# Side-chain changes in a minibinder against a Bacteroidales 5' nucleotidase

The target is the 5' nucleotidase, deoxy (pyrimidine), type C protein (NT5C) from Bacteroidales, possibly a single domain of it.

Target sequence: MMKVIFLDFDGVMDTAYYDHVLAKEGKPGNDEYGCVFDPNCIKNLKHIIDETGADIVVSSSWKYLMSYQDFLNMWKDRGLPGFVTDVTPEPPNRRNRGDEIDAWIEECRTECLYIIIDDLEANNFNEHQIPRLLIVNPFVGLDEDIAEKAIALLNSPENQRLSMQKENCFGWRSDNSCHEDFCFSNSNV

Starting minibinder, 91 residues: SERREKMREIIRLMMEFLQRIVADNPELRELSNEELEEYLNKKAVEMVDEAYAQVEMEEEDKEEDKKYSRNVGKEIVQQIIKKMRLQQALQ

Computed backbone of the complex, before any changes:
Amino acid sequence: MMKVIFLDFDGVMDTAYYDHVLAKEGKPGNDEYGCVFDPNCIKNLKHIIDETGADIVVSSSWKYLMSYQDFLNMWKDRGLPGFVTDVTPEPPNRRNRGDEIDAWIEECRTECLYIIIDDLEANNFNEHQIPRLLIVNPFVGLDEDIAEKAIALLNSPENQRLSMQKENCFGWRSDNSCHEDFCFSNSNV
Amino acid sequence: SERREKMREIIRLMMEFLQRIVADNPELRELSNEELEEYLNKKAVEMVDEAYAQVEMEEEDKEEDKKYSRNVGKEIVQQIIKKMRLQQALQ
């Protein structure tokens, strides 16, 4: 079963705390890709990945400015942990970020167990997503407490049972691969 | 595609424009979130419309891309305001 982290960046990986530290030290807060990530958040993301083997799907608004290849280049150039395997699509009539995540899940024919790490309030997501949503404090972002909750959700037998309910919804399409059209559509922009 | 690359360019210019407005006008920090959002959304729409006025493309496609870019602008405005409020909260 594939494990997926829908990962936001602003307030999750880049934080108000670390922006303040960099400013106080006279260091730049940005590089060629944008805001620099908080090293504590990077450490915690690595911890989640090491304990779960999860892949990363970018759900950040940075996708409006960066292609999939740009994200791959950023991950390599910044030495970030894990693998960015996709970016959530941008359906034209979407109401919220939850709809973007649902669009990815609907097109992914492979059964997946997922979590969402975001600083947006719960009303930006859909009801069925709430049990998998980890809302972070944008001052500190992806901290140790959030990382432990993420690991528990991704490795939980209860979370696996919820994911199995989605398998019944996808069975009528007979497609077991992730739907790369969304990924390549964003990469081809 | 050239069309999508142009749209990304315009969205980037819009974001940079909005960030400059906030940086150059610290009095905006005194506005409520609702007032600031309304002000910045108006500026974003004006910038997008002006940018597309200079682009040669079919009018139906242009209107579709303007609508998309304006909607992205609403999300960018919300992110700019959030970041500004967090920075204000640092004592």

The binder meets the target with helices 1 and 4. At the start, binder Met15 and Val72 rest on target Leu65 and Tyr64, respectively, while binder Leu86, Ala89 and Leu90 gather around target Phe139. The site also carries charge: binder Tyr68 hydrogen-bonds to target Glu90, and binder Glu75 and Lys82 form salt bridges with target Arg94 and Asp119.

All structures and binding outcomes here are computed predictions, not measurements. Each trial is compared with the parent, the best design so far, and every change is in the binder.

## Trial 1: Asn71Ala + Glu75Asp

With Asn71Ala + Glu75Asp, predicted affinity is higher. On helix 4, Asn71 has no steady partner, whereas the backbone of Ala71 hydrogen-bonds to target Arg94. The shorter Asp75 keeps the salt bridge to Arg94, leaves target Tyr64 for Leu120, and no longer sits near the like charge of target Glu100.

The binder also shifts, bringing its Arg4 and Arg8 to target Glu90 and its Ile11 to target Tyr64, while its Tyr68 loses the bond to Glu90 and its Lys82 the salt bridge. Neither change can be credited alone, and both carry forward.

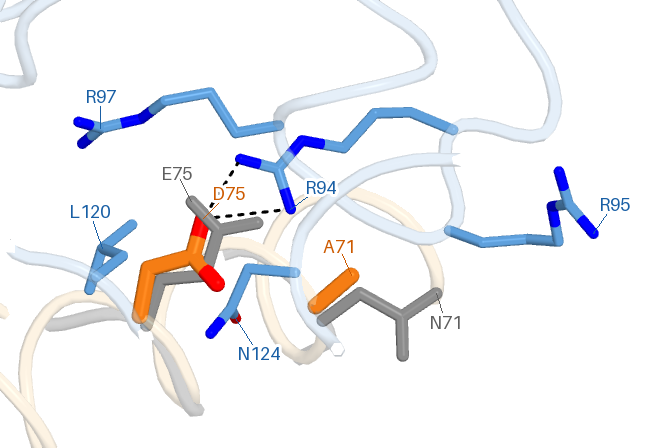
Asn71Ala + Glu75Asp, with the old binder laid onto the new pose, old side chains in gray, new ones in orange, and target Arg94, Arg95, Arg97, Leu120 and Asn124 in blue. Only one of the repeated predictions is pictured each time, with dashes for its possible hydrogen bonds; the text goes by what most predictions agree on, which may be fewer bonds.

## Trial 2: Arg8Lys

Arg8Lys is predicted to bind worse, so the parent stays. On helix 1, Arg8 both lies against target Glu90 and pairs with its charge. Lysine preserves only the salt bridge, and binder Gln78 slips off target Leu120. Charge alone seems insufficient here, perhaps because arginine's flat end offers a better packing surface.

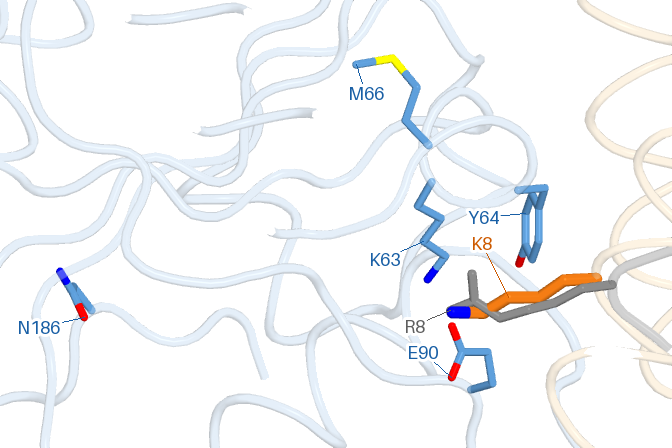
Arg8Lys, with target Lys63, Tyr64 and Glu90.

## Trial 3: Gln78Val

Gln78Val is expected to reduce affinity sharply and is dropped. Gln78, on helix 4, touches target Leu120 and hydrogen-bonds to target Asn124. The variant cannot be placed reliably on the target, plausibly because the short, branched valine has neither glutamine's reach nor its amide.

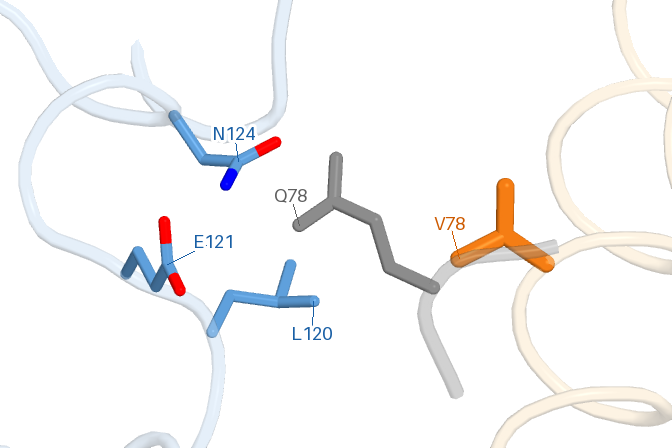
Gln78Val, with target Leu120, Glu121 and Asn124.

## Trial 4: Met15Val

Predicted affinity is much lower with Met15Val, and methionine stays. Met15 extends from helix 1 to target Leu65, making a hydrophobic contact. With valine, no dependable binding arrangement emerges; its shorter side chain may fail to span the gap.

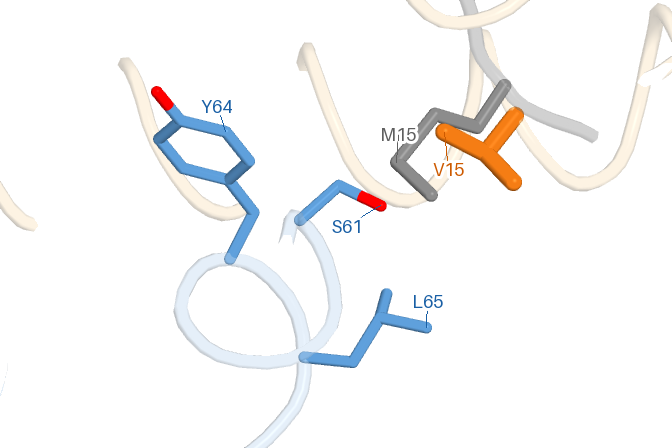
Met15Val, with target Ser61, Tyr64 and Leu65.

## Trial 5: Tyr68Trp

Tyr68Trp is predicted to bind far worse and is set aside. From helix 4, Tyr68 hydrogen-bonds to target Tyr64 and Glu100 and nestles among target Tyr64, Glu90, Pro91 and Arg94. Tryptophan is also aromatic, but it is bulkier and has no hydroxyl. Either difference could matter, and the modelled complex is too uncertain to separate them.

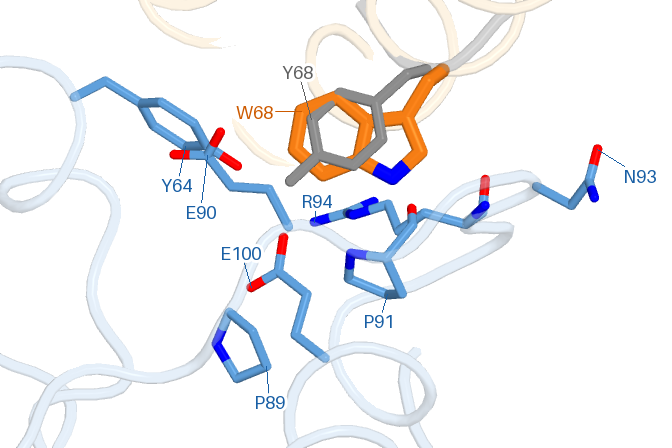
Tyr68Trp laid onto the parent's pose, with target Tyr64, Glu90, Arg94 and Glu100.

## Trial 6: Ala71Thr

Ala71Thr lowers predicted affinity greatly, so alanine remains. Ala71 bonds to target Arg94 through its backbone, which threonine could do in principle, yet the variant finds no convincing position. A beta-branched side chain may crowd this close approach or make the helix less stable.

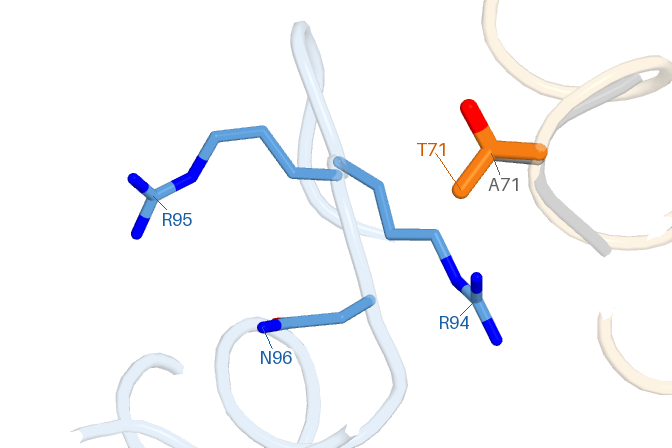
Ala71Thr laid onto the parent's pose, with target Arg94, Arg95 and Asn96.

## Trial 7: Met15Glu

The Met15Glu variant is predicted to bind much worse and is not kept. The contact with target Leu65 disappears, and glutamate finds no lasting substitute. Binder Arg8 gains contact with target Tyr64, and binder Gln79 a hydrogen bond to target Asp119, without making up the loss. Together with Met15Val, this suggests that the position needs both length and nonpolar character.

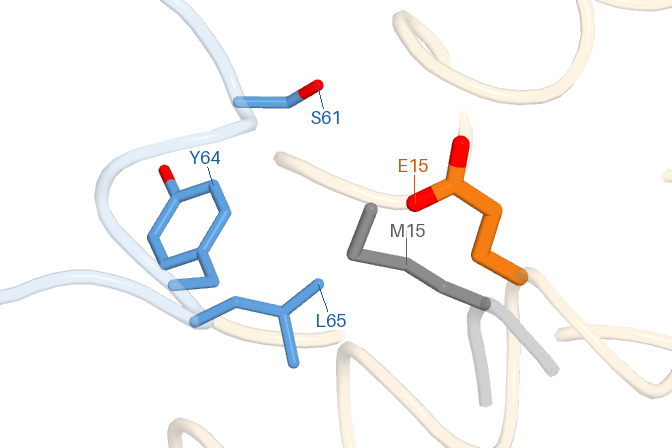
Met15Glu, with target Ser61, Tyr64 and Leu65.

## Trial 8: Tyr68Glu + Lys82Arg

Together, Tyr68Glu + Lys82Arg are expected to reduce affinity severely, and neither carries forward. In the parent, Tyr68 bonds to target Tyr64 and Glu100, and Lys82, farther along helix 4, to the backbone of target Asp119. The variant has no trustworthy placement. Replacing a ring with a negative charge near target Glu90 and Glu100 looks costly, but the effects of the two changes cannot be separated.

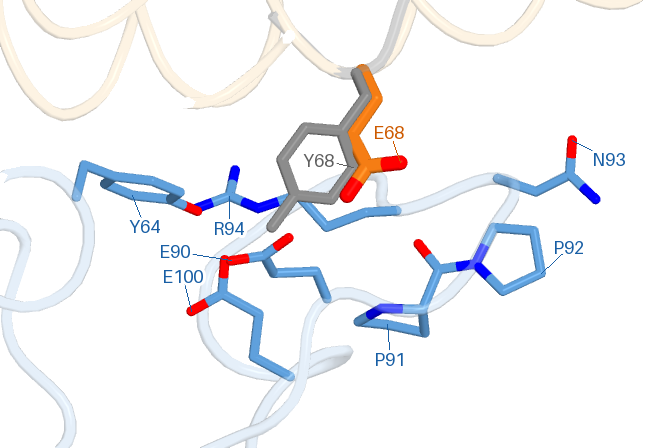
Tyr68Glu laid onto the parent's pose, with target Tyr64, Glu90, Arg94 and Glu100.

## Trial 9: Arg4Glu

With Arg4Glu, predicted affinity is far lower, and the parent stands. Arg4, early in helix 1, lies against target Glu90 and hydrogen-bonds to target Asn186. Reversing the charge probably creates repulsion from Glu90, although the variant's position is too doubtful to show it.

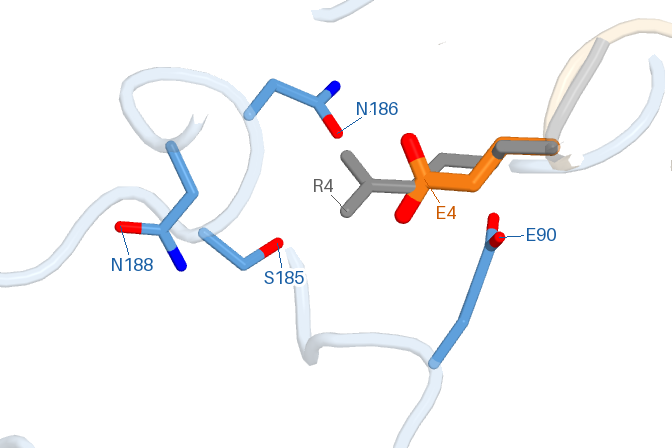
Arg4Glu laid onto the parent's pose, with target Glu90 and Asn186.

## Trial 10: Arg12Lys + Gln78Phe

The pair Arg12Lys + Gln78Phe is predicted to bind much worse and is discarded. On helix 1, Arg12 rests against target Leu65, which lysine only grazes. Phe78 still meets target Leu120 but cannot supply the hydrogen bond to target Asn124. The binder shifts, gaining some polar contacts along helix 4 while its Arg4 loses packing, and its Arg8 a salt bridge, with target Glu90. Either change, or both, could be responsible.

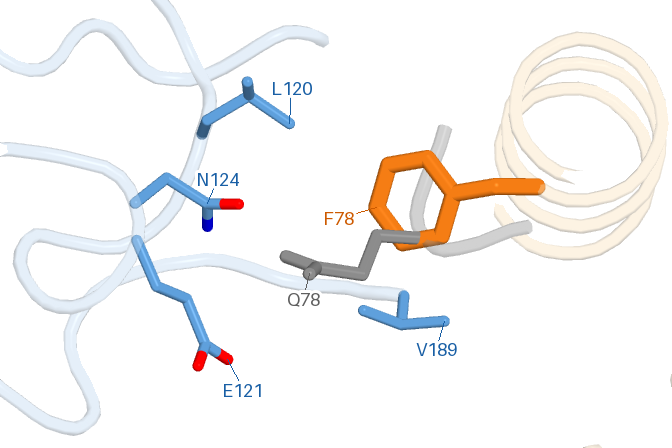
Gln78Phe, with target Leu120, Glu121 and Asn124.

## Trial 11: Arg8His

Arg8His is expected to enhance affinity and joins the parent. Histidine stays against target Glu90, trades the salt bridge for a hydrogen bond, and adds contact with target Tyr64. Elsewhere, binder Lys82 now touches target Pro138. A compact polar ring may suit position 8 because it can serve an acidic and an aromatic neighbor at once.

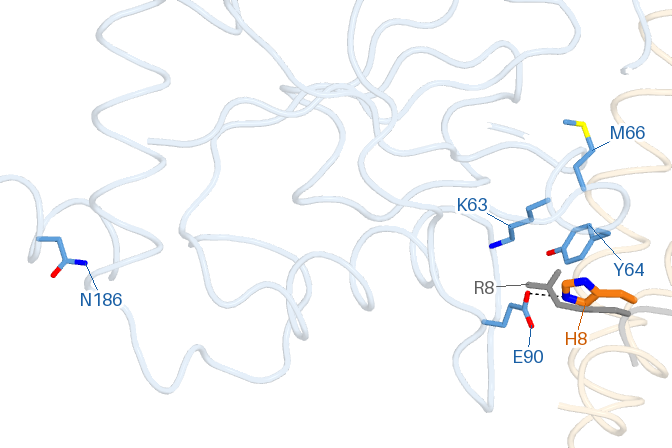
Arg8His, with target Lys63, Tyr64 and Glu90.

## Trial 12: His8Val

Predicted affinity falls steeply with His8Val, so histidine is retained. Valine cannot reproduce the hydrogen bond to target Glu90 and offers no flat face to target Tyr64, and the variant has no well-defined complex. Across the residues tried here, a planar group able to hydrogen-bond appears to fit best.

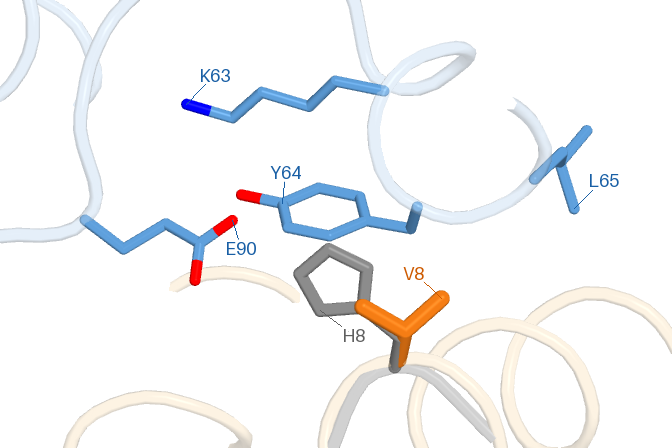
His8Val laid onto the parent's pose, with target Tyr64, Leu65 and Glu90.

## Trial 13: Val72Leu

Val72Leu is predicted to bind far worse and is rejected. Val72, on helix 4, sits against target Tyr64 and Arg94. Leucine adds just one carbon and moves the branch outward, yet the binder's placement becomes unreliable, which suggests a tightly shaped space.

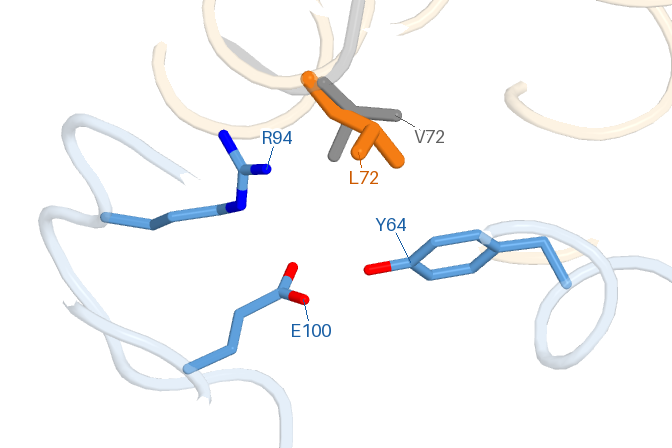
Val72Leu, with target Tyr64, Arg94 and Glu100.

## Trial 14: Val72Trp

Val72Trp gives much lower predicted affinity, and valine stays. No credible arrangement replaces valine's fit against target Tyr64 and Arg94. As with leucine, crowding is a likely explanation, since extra hydrophobic surface helps only where there is room for it.

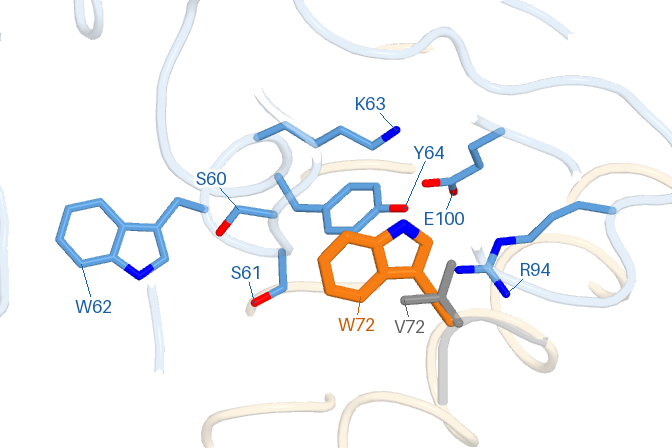
Val72Trp laid onto the parent's pose, with target Trp62, Tyr64, Arg94 and Glu100.

## Trial 15: Arg4Thr

Arg4Thr is expected to reduce affinity greatly and is not adopted. In this parent, Arg4 forms a salt bridge with target Glu90. The short, neutral threonine hardly reaches that residue, and binder His8 loses its packing there too. Alongside Arg4Glu, this points to a need for a long, positive side chain, beyond simply avoiding repulsion.

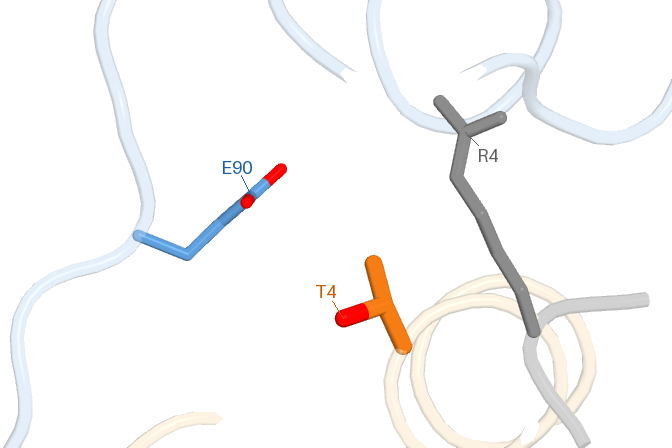
Arg4Thr, with target Glu90.

## Trial 16: Leu86Met

Leu86Met leaves predicted affinity about the same, so the parent keeps leucine. Near the end of helix 4, either residue contacts target Ala16 and Pro138, suggesting that this patch accepts nonpolar side chains of similar size. Binder His8 again loses its packing against target Glu90, here at no evident cost.

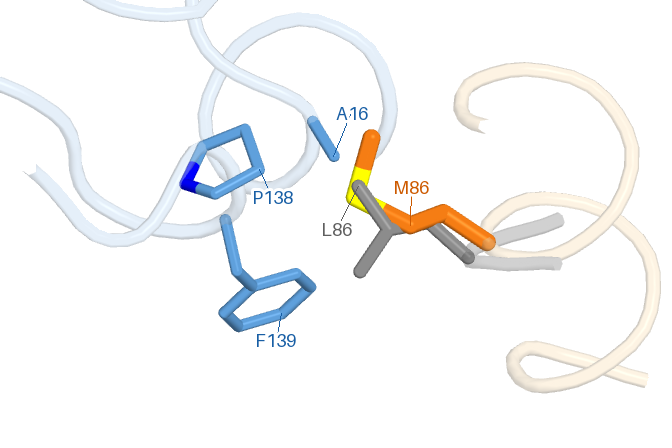
Leu86Met, with target Ala16, Pro138 and Phe139.

## Trial 17: Asp75Glu

Asp75Glu is predicted to bind better and is kept. Glutamate retains the salt bridge with target Arg94 and the contact with target Leu120. It also lies against target Arg97 and hydrogen-bonds to its backbone. That extra reach apparently outweighs the loss of the bond between binder Ala71 and Arg94.

This restores the starting residue, hinting that Asn71Ala drives the gain in trial 1, although that change is never tested alone.

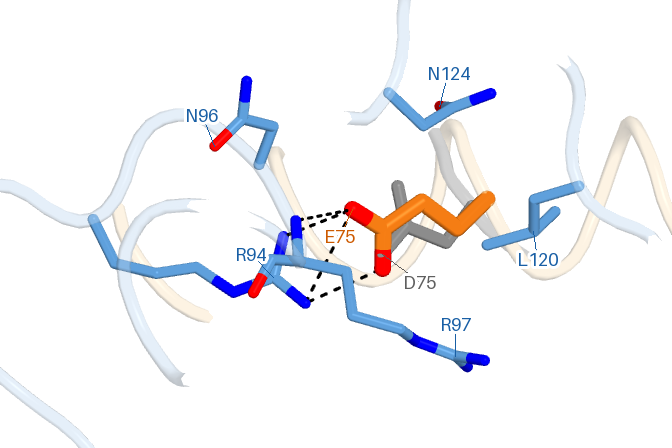
Asp75Glu, with target Arg94, Arg97 and Leu120.

## The best design

The design from trial 17 is the best overall. It differs from the start only by Arg8His + Asn71Ala, yet its predicted affinity is far higher, and its interface is modelled with confidence.

Final sequence: SERREKMHEIIRLMMEFLQRIVADNPELRELSNEELEEYLNKKAVEMVDEAYAQVEMEEEDKEEDKKYSRAVGKEIVQQIIKKMRLQQALQ

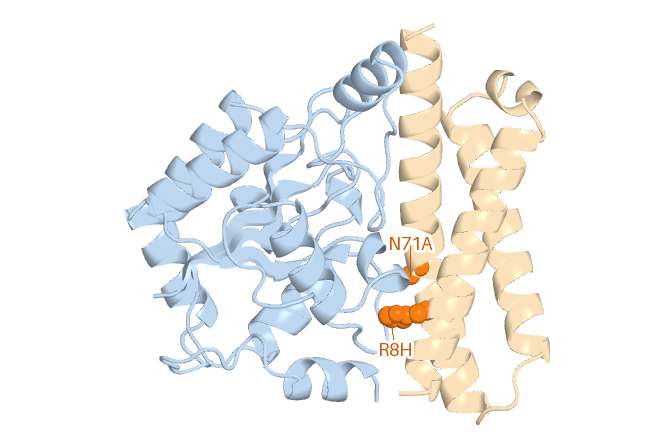
The whole final complex, with the target in pale blue, the binder in pale orange, and the changed side chains, His8 and Ala71, as orange spheres.

## What this target wants from a binder

On binder helix 1, the predictions favor a long, positive residue at position 4 for target Glu90, and histidine at 8 to engage both target Glu90 and Tyr64. Position 15 does best with a long, nonpolar side chain against target Leu65, which binder Arg12 also contacts.

On helix 4, they favor tyrosine at 68, apparently for both ring and hydroxyl, followed by a small alanine at 71 and a compact valine at 72. Glutamate at 75 reaches target Arg94 and Arg97, and glutamine at 78 offers an amide to target Asn124. Leucine or methionine serves at 86. Binder Gln79 and Lys82 bond to target Asp119, and binder Leu90 covers target His20 and Phe139, but no trial isolates their contributions.

The predictions disfavor extra bulk at 68, 71 and 72, short branched residues at 4, 8, 15 and 78, and negative charge at 4 or 15. Even conservative changes can move predicted affinity, so a side chain's length and shape deserve as much attention as its chemical class.